The target is recombination protein RecR.

Target sequence: MNPYPKPLRDLIAQLKRLPGVGEKTATRLALFILSDSNGLAETLSRSLQNVHDNIRLCSVCFNLTDTSRCSICQDPNRDSSLICVVEEPSDVLAIETAHAYRGIYHVLHGLISPMSGIGPEDIKLPELMERLKRSHVSEVIVATNPSVEGEGTFHYIEKLITDGGFEAKVSRIALGIPMGGELKYMDQVTLASALRYRRIVKDK

Starting binder sequence: MSEARRLIREAGQKLDALGVDSEAYIDAFKYLILGQAGSDKYWDMADAALRRLMREPGLRERAEELRRILRRIRRAR

Co-folded model of the target and the binder:
């Protein structure tokens, strides 16, 4: 039984609904918010409401935005003929941080996963296909993570593009051993992918 | 969810529970996913991958069960 007054117990209970937040962490956060003299409770409450009310999916690429089209889709300096397909919005941030990509994105919000009951219609894949019909696209780069679901989703996308008669090239983001990584600590799917897509340096 | 979708989920869960990372296992997942695009050739390829899994130690009965589920998926579609 939580001995705190009901308003505090209710806050702790709500914080516990967050992934990775248990009783100890939720209690620590709630007490910190209560004790903060700089108005954290008020500003946190407003920020939570503002995010809920104003963050939406970009109508073109389904990235997170507070406008109808995200800043990347609106950027005239981007190569709109290159679409990088990613699983979730955090992947867009990761690729942008590398400062190596000048195209635009498509965010699937999931992967095809038979084990989770997620089919092609449950992610933003039909929307990708519709997008390809309506715009000139020279290359679709599939940057899903190296898992059975990620590879399976890549192959499904390749099949749809090929069967749909689109002229866009389909490529797969290079998968390999991270710099500084040790082979003995790599998961087997990552190792298998790295070996499968190995680069031949001397062909004979 | 439809009968085919339910069976596909069951197959995916049982395949995942095998706990192996062999090439046959990866292929079985791939073709289970690709079969959802509606071409019977991918279900044939899924079955071929499951036959290869049957040759791995300790997997024969579980792979045969998966092959039975695959046939049910094809009938339900």
């Amino acid at each position: 039984m939580n001995p705190y007054p009901k308003p505090l117990r209710d806050l702790i209970a709500q914080l516990k609904r967050l992934p990775g937040v248990g009783e100890k962490t939720a209690t620590r956060l709630a007490l910190f918010i209560l004790s903060d003299s700089n108005g954290l409770a008020e500003t946190l409450s407003r920020s939570l409401q503002n995010v809920h009310d104003n963050i939406r999916l970009c109508s073109v690429c389904f990235n997170l935005t507070d406008t109808s089209r995200c800043s990347i889709c609106q950027d005239p300096n981007r190569d709109s003929s290159l679409i990088c397909v990613v699983e979730e919005p955090s992947d867009v941030l990761a690729i942008e941080t590398a400062h190596a990509y000048r195209g635009i994105y498509h965010v699937l919000h999931g992967l095809i996963s038979p084990m989770s009951g997620i089919g092609p219609e449950d992610i933003k894949l039909p929307e990708l296909m519709e997008r390809l019909k309506r715009s000139h696209v020279s290359e679709v780069i599939v940057a899903t993570n190296p898992s059975v679901e990620g590879e399976g989703t890549f192959h499904y996308i390749e099949k749809l593009i090929t069967d749909g008669g689109f002229e866009a090239k389909v490529s797969r983001i290079a998968l390999g051993i991270p710099m500084g990584g040790e082979l003995k600590y790599m998961d087997q799917v990552t190792l298998a992918s790295a070996l499968r897509y190995r680069r031949i340096v001397k062909d004979k | 969810m439809s009968e085919a979708r339910r069976l596909i989920r069951e197959a995916g869960q049982k395949l995942d529970a095998l706990g192996v990372d062999s090439e046959a296992y990866i292929d079985a997942f791939k073709y289970l996913i690709l079969g959802q695009a509606g071409s019977d050739k991918y279900w044939d390829m899924a079955d071929a991958a499951l036959r290869r899994l049957m040759r791995e130690p300790g997997l024969r009965e579980r792979a045969e069960e998966l092959r039975r589920i695959l046939r049910r998926i094809r009938r339900a579609r």

All structures and binding outcomes described here are computed predictions, not experimental measurements.

Q: In round 1, is the binder predicted to bind RecR better with I8->Y + Q13->L?

A: No, worse. In the starting binder's first helix, I8 rests against target P114, while Q13 touches target M115 and hydrogen-bonds to its backbone. The variant has no reliable bound structure. Tyrosine may crowd the proline, and leucine's side chain cannot form the hydrogen bond, but the two effects cannot be separated. The starting binder remains the parent sequence, the best so far and the basis for the next round.

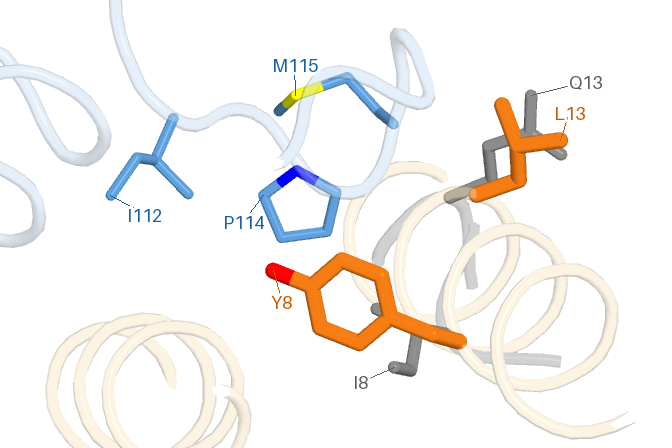
I8->Y + Q13->L near target I112, P114 and M115, with old side chains in gray, new ones in orange and target residues in blue. Here and below, any dashes link polar atoms that lie close in one sampled model; some don't hold up in repeat predictions, and the text doesn't count them.

Q: For the L15->F + Q36->M variant of round 2, which way does predicted binding move, if at all?

A: Downward: it deteriorates. Binder L15, in the first helix, has no consistent contact with the target, while Q36, in the second, lies against target P120. The variant cannot be placed with confidence, so its contacts offer no explanation and either replacement could be responsible. Neither is kept.

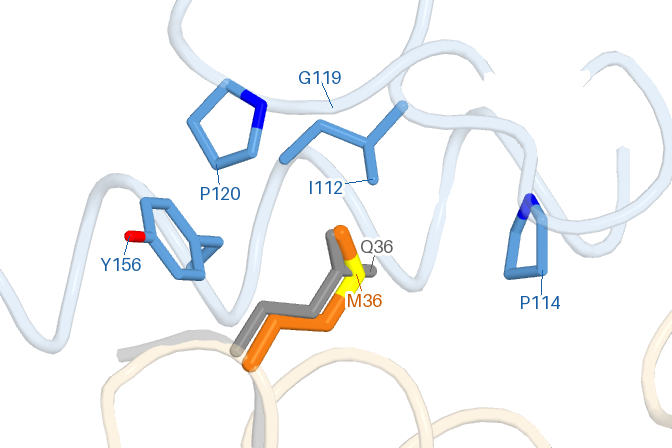
Q36->M with target I112, P114, G119, P120 and Y156.

Q: After R9->Q + Q13->I in round 3, is the binder expected to bind worse than the parent sequence?

A: No, it is expected to bind better. Both positions lie in the first helix. Binder R9 touches target S116 and G117, whereas the shorter, neutral Q9 touches only G117. Binder I13 gives up glutamine's hydrogen bond to the backbone of target M115 but stays against that residue. A nonpolar side chain plausibly suits the methionine, although the gain belongs to the pair. Both replacements enter the parent sequence.

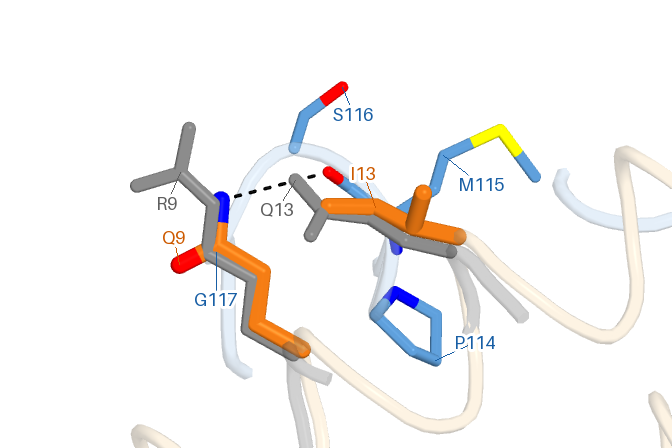
R9->Q + Q13->I beside target P114, M115, S116 and G117.

Q: What is the verdict on D16->H in round 4: a help, a hindrance, or neither for predicted binding?

A: Neither, really. Histidine at this first-helix position leans on target M115 as aspartate does, while binder F29 loses its own contact with that methionine. The negative charge at position 16 therefore seems dispensable. The parent sequence keeps D16.

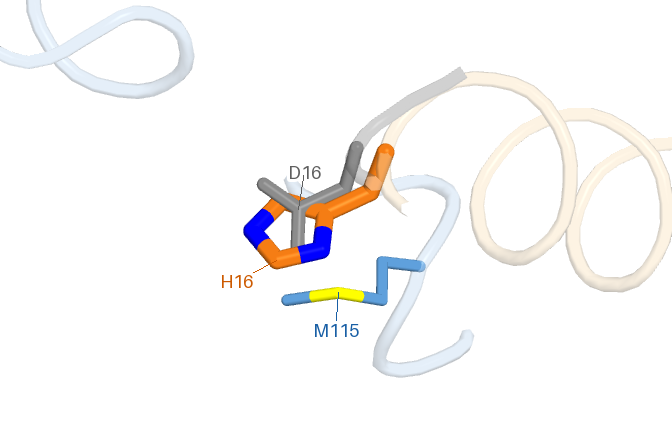
D16->H next to target M115.

Q: In round 5, does L32->F + Y42->R raise, lower or preserve modelled binding?

A: It lowers it sharply. In the parent sequence, L32 of the second helix meets target P114, and Y42 of the third lies along target K159. No dependable complex emerges for the variant. Phenylalanine may be too bulky beside the proline, and arginine would bring a positive charge toward the lysine, but this round tests neither idea alone. Both replacements are dropped.

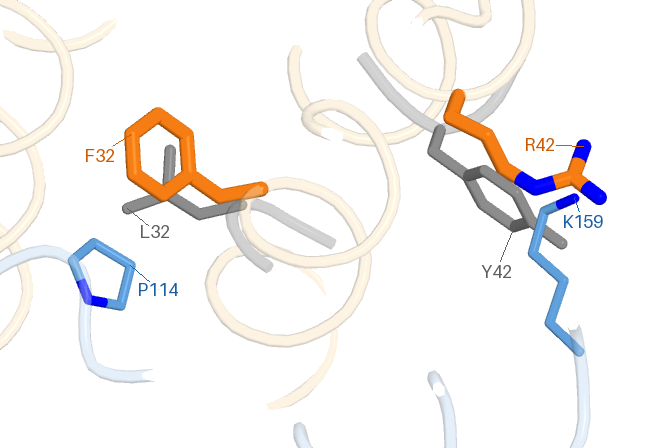
L32->F + Y42->R with target P114 and K159.

Q: Does the binder of round 6, with D16->Y + Y42->W, have better predicted binding?

A: No, about the same. Binder Y16 takes over the contact with target M115, and binder W42 the one with target K159. The larger side chains reach no new partners, which may be why they bring no advantage together. The parent sequence is unchanged.

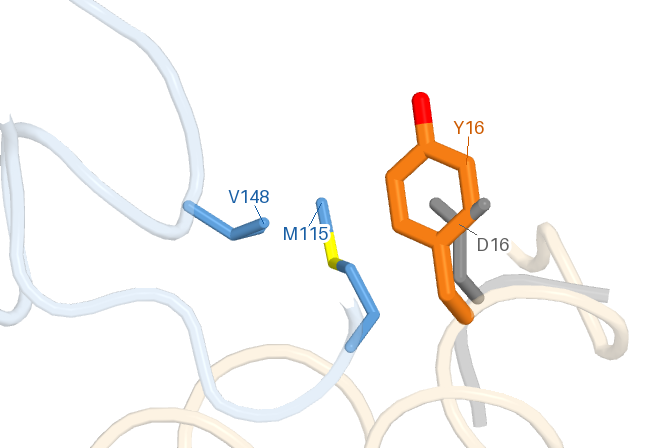
D16->Y near target M115 and V148.

Q: For F29->D in round 7, what is the direction of any change in computed binding?

A: Steeply downward. Binder F29 projects from the second helix onto target P114, M115 and V148, a nonpolar patch. With aspartate, the binder has no trustworthy placement on the target. A likely reason is that a short, charged side chain covers little of this patch and is costly to remove from water. F29 stays.

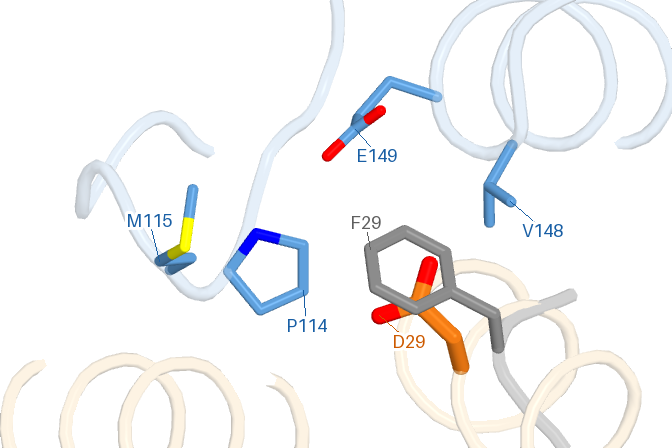
F29->D among target P114, M115, V148 and E149.

Q: With R5->H in round 8, is predicted binding any worse than that of the parent sequence?

A: Yes, far worse. Binder R5, early in the first helix, hydrogen-bonds to the backbone of target G117 and forms a salt bridge with target D122. Histidine keeps the hydrogen bond but loses the salt bridge. It is shorter and mostly uncharged at neutral pH, which suggests that arginine's reach and charge are what matter here. R5 is retained.

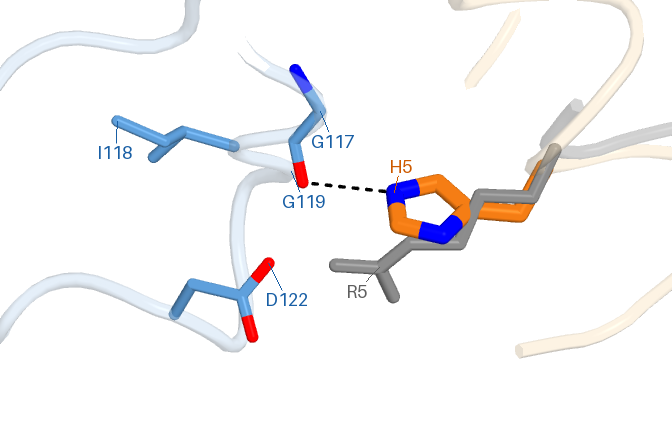
R5->H with target G117, I118, G119 and D122.

Q: Is I26->R, in round 9, a help, a hindrance, or neither for modelled binding?

A: A help. Binder I26, in the second helix, makes no lasting contact with the target. The new arginine sits near target R196, where two positive charges would ordinarily repel, so the contacts do not explain the improvement. R26 joins the parent sequence.

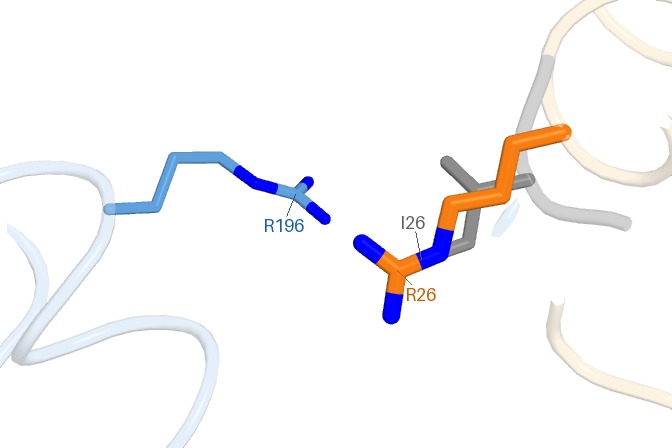
I26->R and target R196.

Q: In round 10, is F29->Q expected to raise, lower or preserve binding?

A: It is expected to lower it. In the current parent sequence, F29 touches target M115 and V148, whereas glutamine reaches only V148. Since a neutral polar residue falls short as well as a charged one, the ring's nonpolar surface probably matters in its own right. The replacement is set aside.

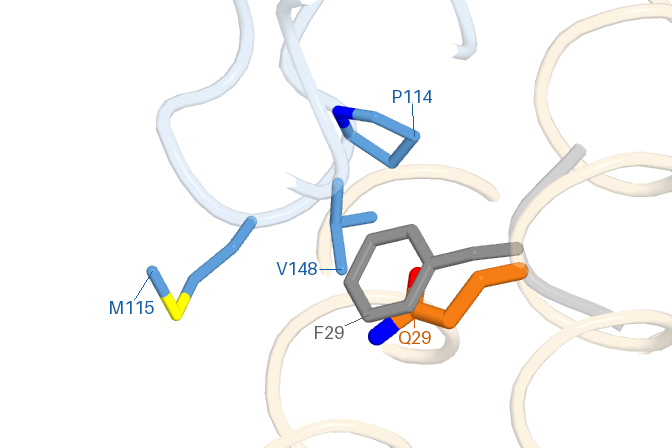
F29->Q beside target P114, M115 and V148.

Q: Is the binder predicted to hold the target better with L32->Y in round 11?

A: No, much worse. Binder L32 sits against target P114, and tyrosine there leaves the bound arrangement uncertain. This time position 32 changes alone. The result agrees with the idea from round 5 that an aromatic ring fits poorly in the space leucine occupies. The parent sequence keeps L32.

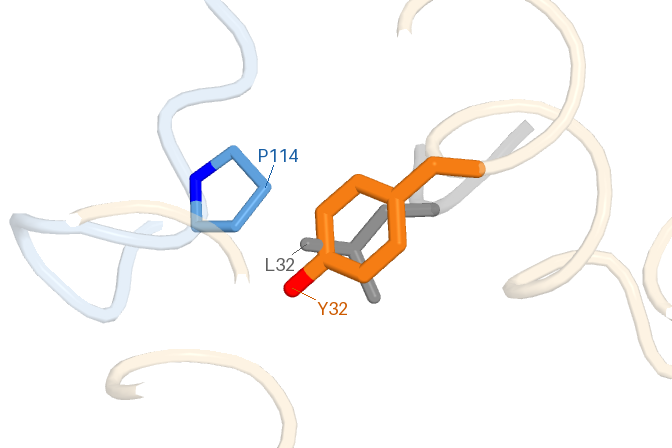
L32->Y next to target P114.

Q: For the Q9->V variant of round 12, in which direction, if any, does predicted binding shift?

A: Downward. In the parent sequence as it now stands, Q9 hydrogen-bonds to the backbone of target M115 and nestles against M115 and G117. Valine only grazes target P114, M115 and G117, and binder Q36 loses contact with target P120. Valine's side chain cannot form the hydrogen bond and is probably too short to fill the gap. Q9 stays.

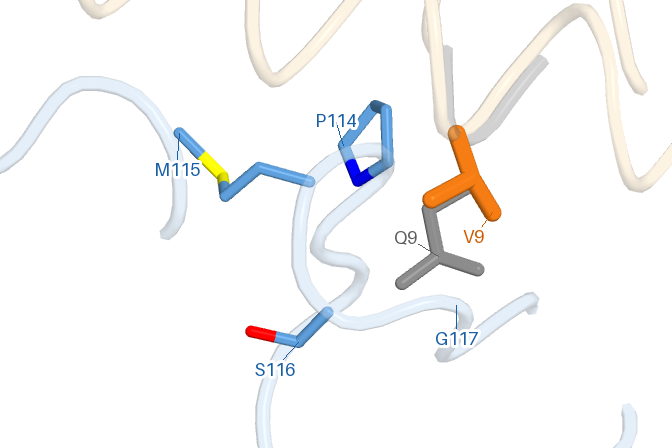
Q9->V with target P114, M115, S116 and G117.

Q: After Y25->A in round 13, is the binder modelled as binding worse than the parent sequence?

A: Yes, by a wide margin. Binder Y25, in the second helix, only brushes target V148. Alanine has no regular target contact, while binder Q9 gains one with target S116. These small changes do not account for so large a loss. The tyrosine may support neighbouring side chains or the binder's own fold, but that is conjecture. Y25 is kept.

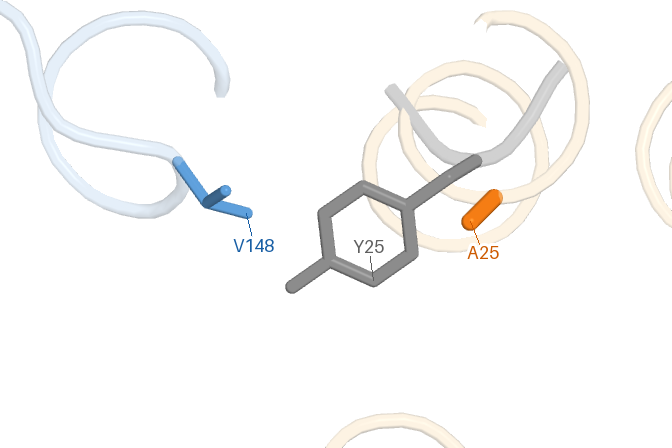
Y25->A near target V148.

Q: How should F29->W + L32->K be judged in round 14: a help, a hindrance, or neither for predicted binding?

A: A severe hindrance. In the parent sequence, F29 covers target M115 and V148, and L32 covers target P114. The variant yields no convincing bound structure. Tryptophan may be too large, and lysine would put a charge against a nonpolar surface, but the blame cannot be divided between them. Neither is carried forward.

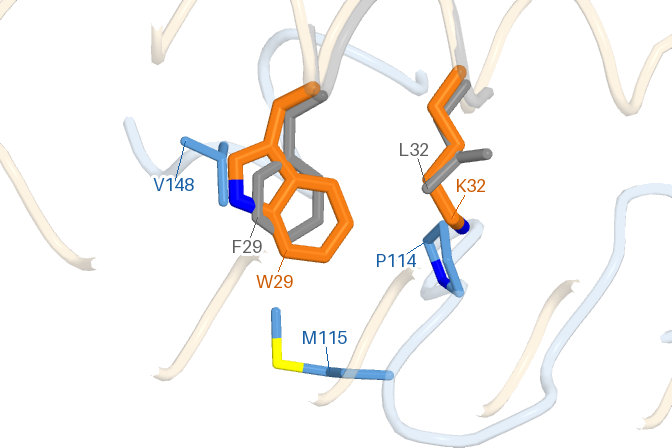
F29->W + L32->K, overlaid on the parent sequence's bound position, with target P114, M115 and V148.

Q: Does A37->M in round 15 raise, lower or preserve computed binding?

A: It raises it. Binder A37, in the second helix, touches target Y156 and K159. Methionine keeps those partners and also reaches target L160, although binder L34 loses a contact with K159. The long, flexible side chain probably covers nonpolar surface on this target helix that alanine leaves exposed. M37 enters the parent sequence.

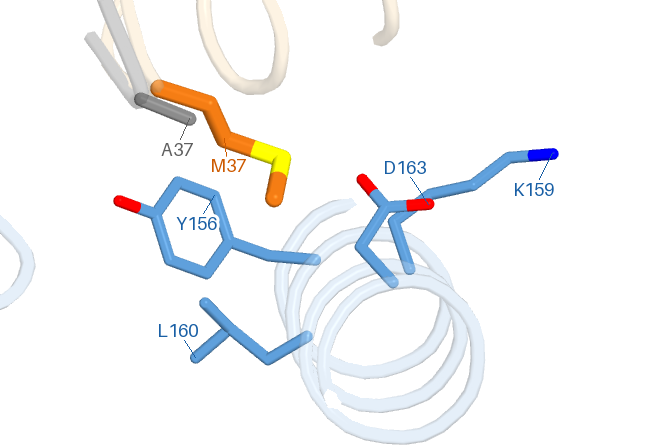
A37->M with target Y156, K159, L160 and D163.

The best design of the series carries R9->Q + Q13->I + I26->R + A37->M. It is predicted to bind far better than the starting binder, and its interface is modelled with confidence.

Final binder sequence: MSEARRLIQEAGIKLDALGVDSEAYRDAFKYLILGQMGSDKYWDMADAALRRLMREPGLRERAEELRRILRRIRRAR

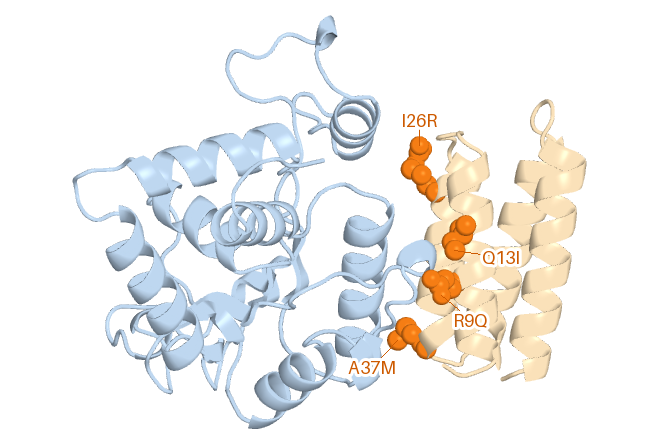
The whole final complex, with the target in pale blue, the binder in pale orange and the side chains that differ from the start as orange spheres.

The predictions favor a binder that covers target P114, M115 and V148 with closely fitting, largely nonpolar side chains: phenylalanine at binder position 29, leucine at 32 and tyrosine at 25, which matters more than its contact suggests. In the first helix, they favor arginine at 5 to pair with target D122, and a hydrogen-bonding glutamine at 9 together with isoleucine at 13 beside target M115. Methionine at binder position 37 extends the interface to target L160, and arginine at 26 is preferred for reasons the contacts leave open.

Binder I8, K30, I33, L34 and Q36 also line the interface, but none is varied alone, so their preferences are unsettled. Positions 16 and 42 accept the aromatic replacements tried without clear benefit. The predictions argue against polar or charged residues at 29, an aromatic ring at 32, small side chains at 9 or 25, and giving up the salt bridge at 5.